Substitutions in a minibinder against a Leviviricetes coat protein

The target is a coat protein from Leviviricetes.

Target sequence: MSLADPAVLDFNGTPKSLIRVRQDNYSSEYVKVETNQEFRLNVRNTSYQDKKRGGRVVNRHNIELIQTIYPIAPALTNTVRKVYVVLENDQGDTLADPVITGTALLNFLSGSSGANLTKTLNYES

Starting minibinder: GLELEFNFNASTGFLRMRLRDEKGNILASAEFEPLKDESPEEQAEGMARLVSAFLEVAKEIIEAMAQ

All structures here are predicted, and every change in binding is calculated from them rather than measured.

The first candidate carries L35E and is a poorer predicted binder than the starting design. In a binder loop, L35 rests against target R22, Q23 and D24. The glutamate variant cannot be placed reliably, perhaps because its charge is repelled by D24. The starting design remains the incumbent, the best so far and the basis for the next candidate.

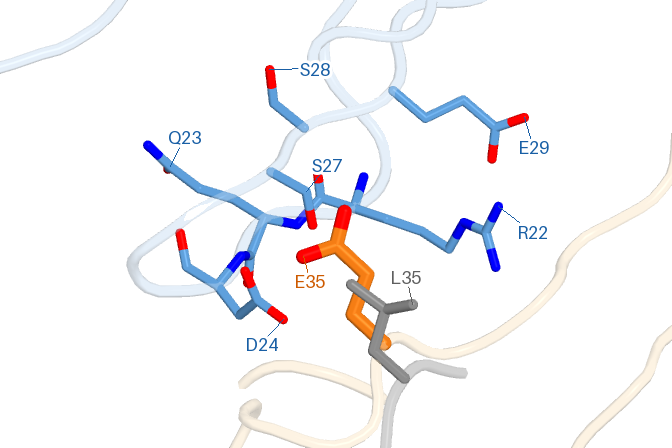
L35E overlaid on the earlier pose near target R22, Q23, D24, S27, S28 and E29, with the old side chain gray, the new one orange and target residues blue. Only one of the repeated predictions is pictured each time, with dashes for its possible hydrogen bonds; a bond that most other predictions lack is treated as absent in the text.

With D37T, in the same loop, the modelled interface improves. The aspartate sits close to the like charge of target D24, whereas threonine packs against D24 and hydrogen bonds to it. Exchanging a repulsion for a neutral polar contact probably explains the gain, and this candidate becomes the incumbent.

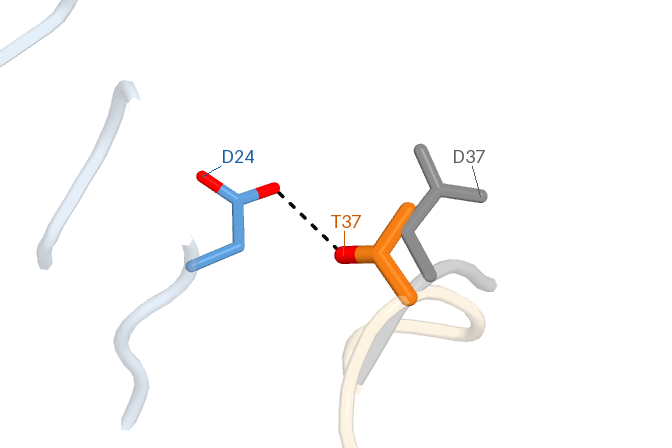
D37T beside target D24.

The paired helix substitutions R49I and A53S are strongly disfavored by the calculation. Binder R49 forms a salt bridge with target D5, lies against I19 and hydrogen bonds to the R20 backbone, while binder A53 only grazes I19. No dependable complex emerges. Isoleucine cannot supply arginine's polar contacts, although the serine may share the blame.

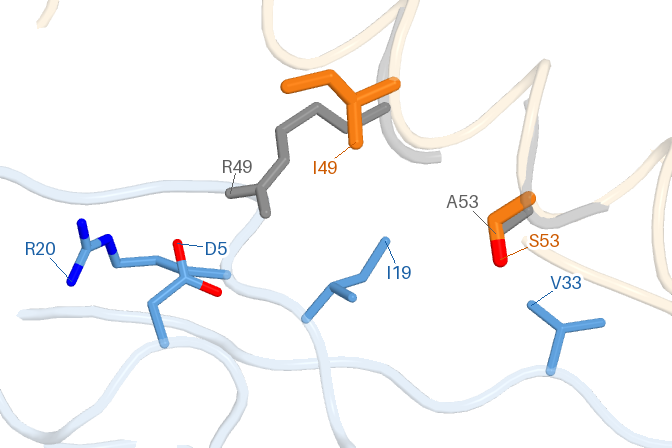
R49I and A53S overlaid on the earlier pose, with target D5, I19, R20 and V33.

A candidate combining E38D and L50E is expected to be a much weaker binder. Binder loop residue E38 lies against target R22 and Q23 and bonds to the Q23 backbone, and helix residue L50 covers target V21 and V31. The variant's placement is uncertain. Burying a charge against valines is a plausible cause, but the shorter acid could also matter.

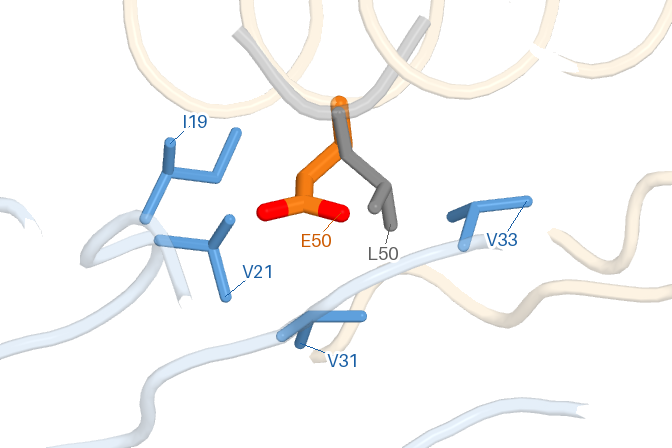
L50E overlaid on the earlier pose, with target I19, V21, V31 and V33.

With I61F, late in the helix, the modelled interface deteriorates sharply. Both side chains pack against target T35. Elsewhere, binder I26 gains a backbone hydrogen bond to target N36, and binder F32 loses its packing against target R22. These distant changes suggest that the larger ring shifts how the binder sits.

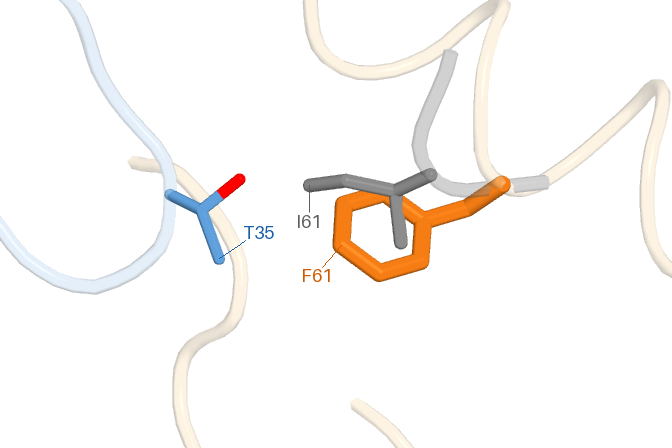
I61F beside target T35.

The substitution A30D, in the binder's third strand, gives a far poorer predicted binder. Alanine makes only slight contact with target V33 and R40, and the aspartate variant finds no convincing orientation. Although R40 offers an opposite charge, stripping water from a carboxylate beside a valine may cost more than that attraction repays.

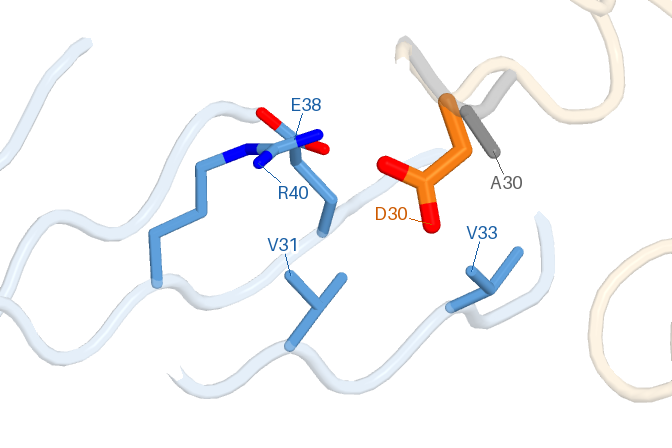
A30D overlaid on the earlier pose, with target V31, V33, E38 and R40.

The next candidate, L35I, is disfavored by the calculation. Leucine reaches target R22, Q23 and D24, but isoleucine keeps only R22. Since the two are similarly hydrophobic, the likely issue is shape: branching next to the backbone may suit this loop less well.

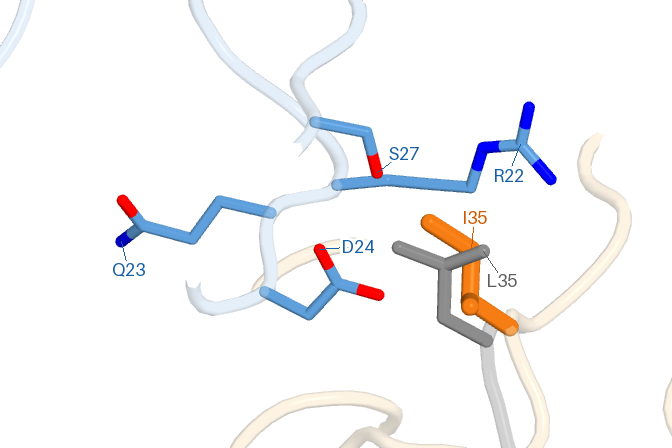
L35I with target R22, Q23, D24 and S27.

When R49A and L50A are made together, the modelled interface deteriorates greatly. Alanine is too short to reproduce the arginine's contacts with target D5, I19 and R20, or the leucine's with V21 and V31, and no reliable binding arrangement is found. This part of the helix appears important, though the two contributions cannot be separated.

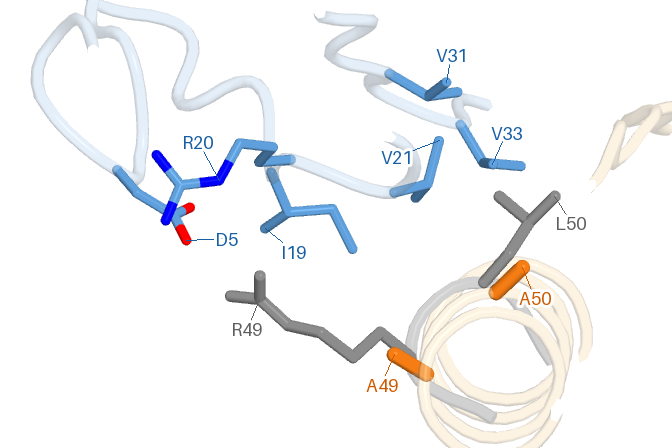
R49A and L50A overlaid on the earlier pose, with target D5, I19, R20, V21, V31 and V33.

The binder substitution E38W is strongly disfavored by the calculation. Tryptophan keeps the glutamate's contacts with target R22 and Q23 and adds V21. However, binder F32 stops packing against R22, L35 no longer rests on Q23, and T37 loses its hydrogen bond to target D24. The bulky ring seems to gain contact at its neighbors' expense.

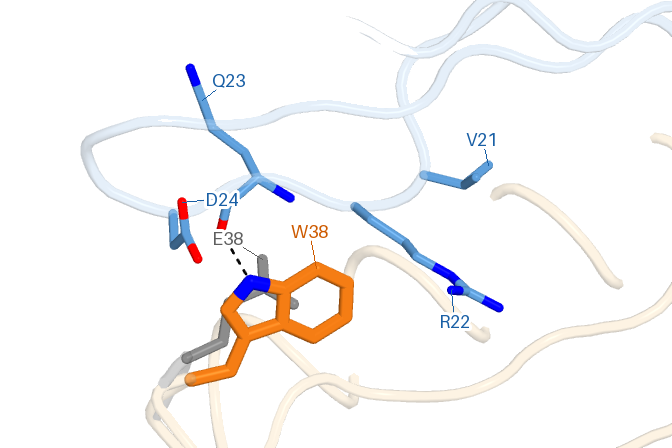
E38W with target V21, R22, Q23 and D24.

With N25I, the design is expected to be a weaker binder. The binder's loop asparagine lies against target I72 and hydrogen bonds to the A73 backbone, whereas isoleucine merely brushes target P71. A nonpolar side chain cannot make that bond, which probably contributes to the decline.

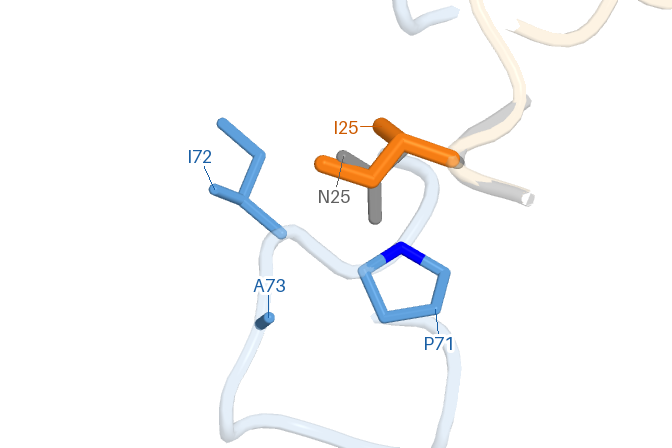
N25I with target P71, I72 and A73.

The candidate bearing L35G is favored by the calculation. Glycine gives up leucine's packing against target R22, Q23 and D24, and binder F32 also loses its hold on R22. In return, the backbones of binder K36 and T37 hydrogen bond to D24. Glycine may permit a loop shape that leucine, isoleucine and glutamate resist. The new incumbent carries L35G and D37T.

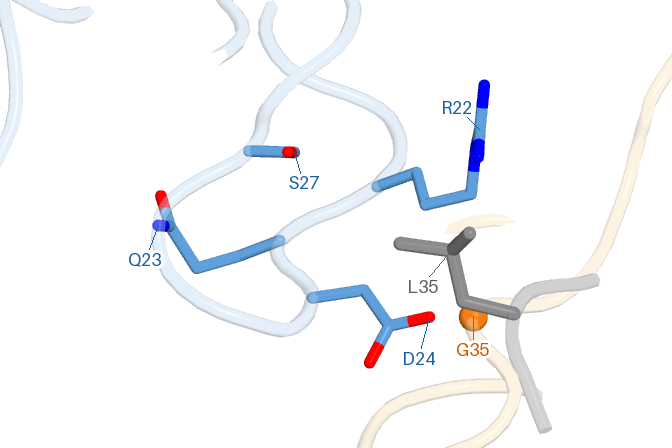
L35G with target R22, Q23, D24 and S27.

Together, I26E and G46V make a far poorer predicted binder. Binder loop residue I26 leans on target Y70, and helix residue G46 just reaches target V21. The variant has no trustworthy docked position. Lost hydrophobic contact with the tyrosine or a branched residue in the helix could each be responsible.

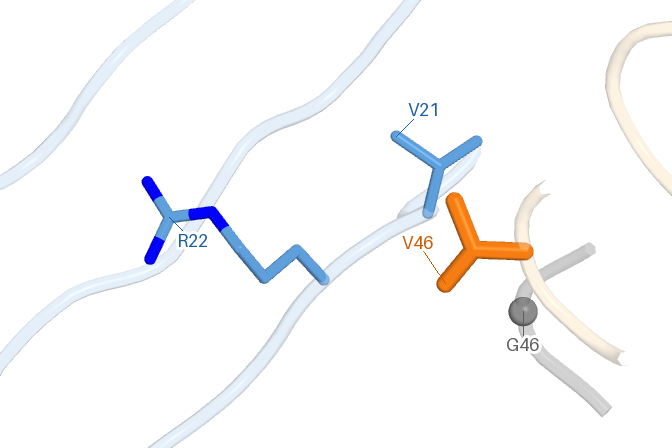
G46V with target V21 and R22.

With A30F, the modelled interface deteriorates. Alanine skims target V33 and R40, and phenylalanine, for all its size, only skims target V33 and E38. These contacts do not explain the loss, but alongside A30D the result suggests that this strand position prefers a small residue.

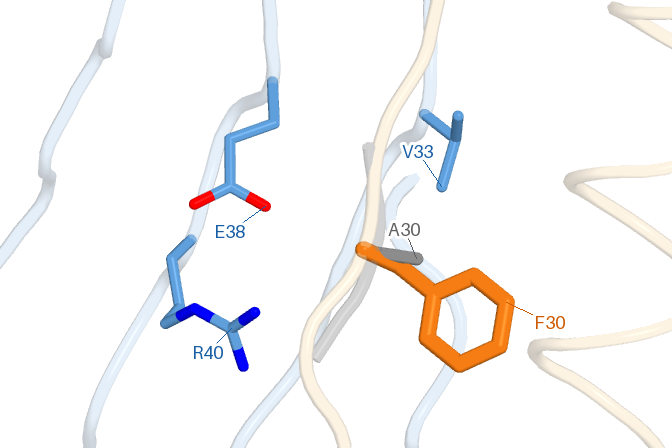
A30F with target V33, E38 and R40.

The helix substitution E42N leaves predicted binding essentially unchanged. Neither glutamate nor asparagine makes a persistent contact with the target here, which is consistent with the neutral result. The incumbent keeps E42.

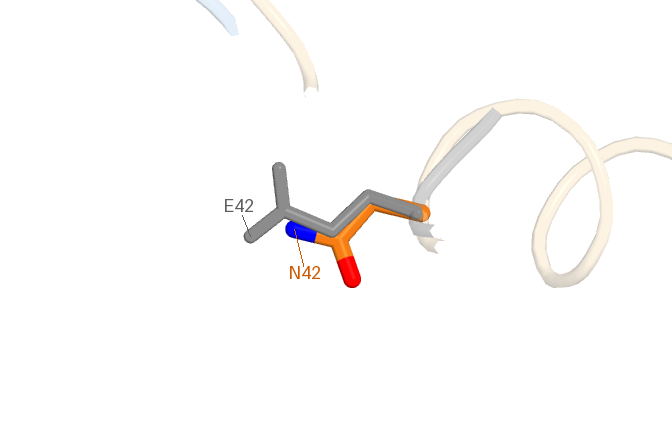
E42N, with no target residue close enough to be drawn.

Combining E38D with G46N in the binder is disfavored by the calculation. Aspartate retains the packing and backbone bond with target Q23 but no longer lies against R22, while N46 packs against target V21, which glycine scarcely reaches. Hydrogen bonds from binder E33 to target R22 and from binder T37 to target D24 disappear. Either substitution could have unsettled the loop.

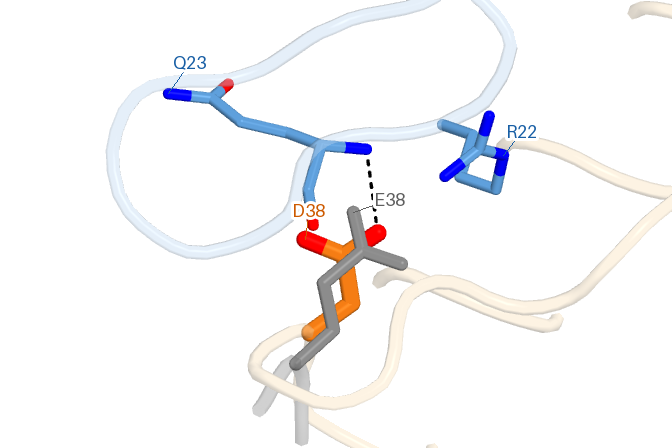
E38D with target R22 and Q23.

The P34L candidate is expected to be a much weaker binder. This loop proline has only a glancing contact with target R22, yet with leucine the complex cannot be modelled with confidence. Proline restricts the backbone, so its value may lie in shaping the loop.

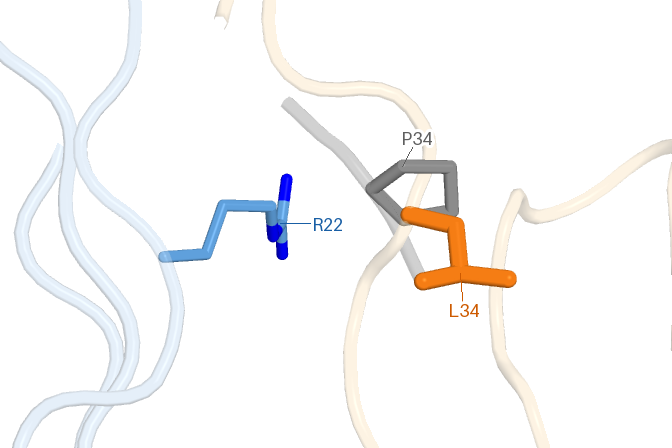
P34L overlaid on the earlier pose, with target R22.

With A28H, in the third strand, the modelled interface deteriorates severely. Alanine hardly meets target E34, whereas histidine packs against V33 and E34 and bonds to the E34 backbone. Binder V57 also gains target T35. However, binder N25 and I26 lose their contacts with target I72, A73 and Y70, and that target loop apparently matters more than the additions.

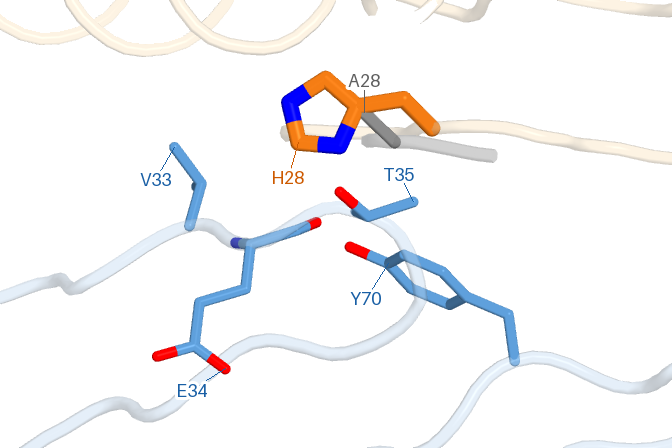
A28H with target V33, E34, T35 and Y70.

The G46Y candidate comes out about level with the incumbent in the calculation. Where glycine only grazes target V21, tyrosine spreads across R20, V21, R22 and Q23. Binder E33 loses its backbone bond to R22, and binder E38 its packing there, so gains and losses may cancel. The substitution is not kept.

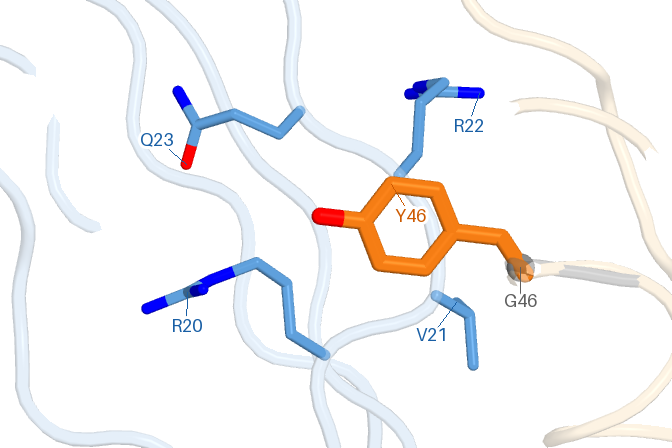
G46Y with target R20, V21, R22 and Q23.

Pairing F32R with E42N yields a better predicted binder. In the third strand, F32 has little contact with target V21, but R32 hydrogen bonds to its backbone. Position 42, previously unengaged, now bonds to the target Q23 backbone. Binder E33 and T37 give up their hydrogen bonds to target R22 and D24, respectively. Since E42N alone is neutral, the gain appears to require R32, either by itself or in cooperation with N42. Both are kept.

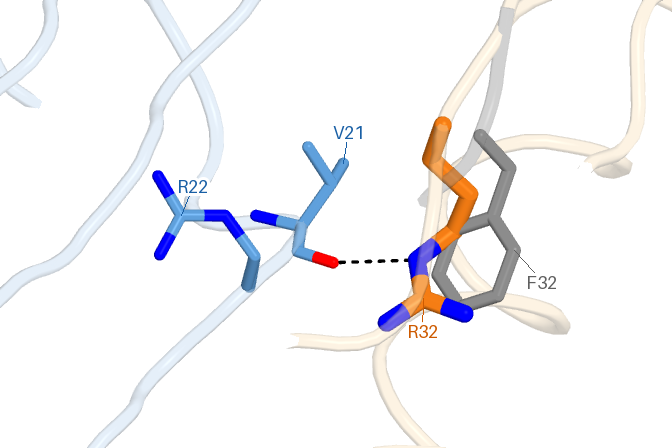
F32R with target V21 and R22.

This candidate is the best overall. With F32R, L35G, D37T and E42N, it has a confidently predicted interface and is expected to be a much stronger binder than the starting design.

Final sequence: GLELEFNFNASTGFLRMRLRDEKGNILASAEREPGKTESPENQAEGMARLVSAFLEVAKEIIEAMAQ

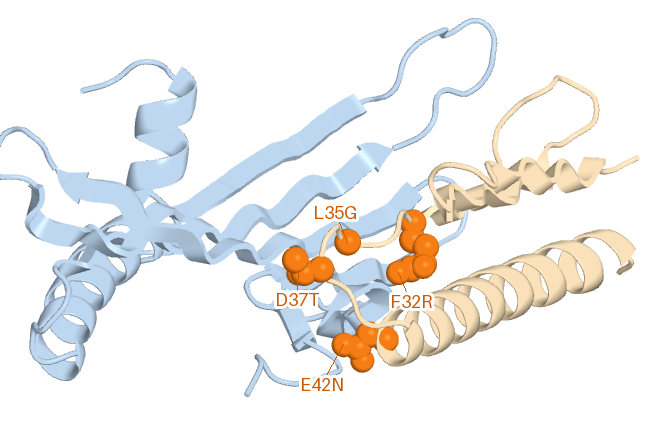
The final complex, with the target pale blue, the binder pale orange and side chains that differ from the start as orange spheres.

Against this target, the predictions favor a binder helix with arginine at 49, reaching target D5 and the R20 backbone, and aliphatic residues at 50, 57 and 61, covering target V21, V33, E34 and T35. In the binder's third strand, L27 and E31 use their backbones to bond to target N36 and R40, and alanine is preferred to the larger residues tried at 28 and 30. Binder N25, I26 and S29 hold the target loop from Y70 to A73, with a hydrogen-bonding side chain favored at 25.

Along target residues 21 to 25, the predictions favor polar side chains that reach the backbone, as binder R32, T37, E38 and N42 do, supported by proline at 34 and glycine at 35. They disfavor acids at binder positions 30, 35 and 37, the large aromatics tried at 38 and 61, and added bulk that wins a local contact while displacing established ones.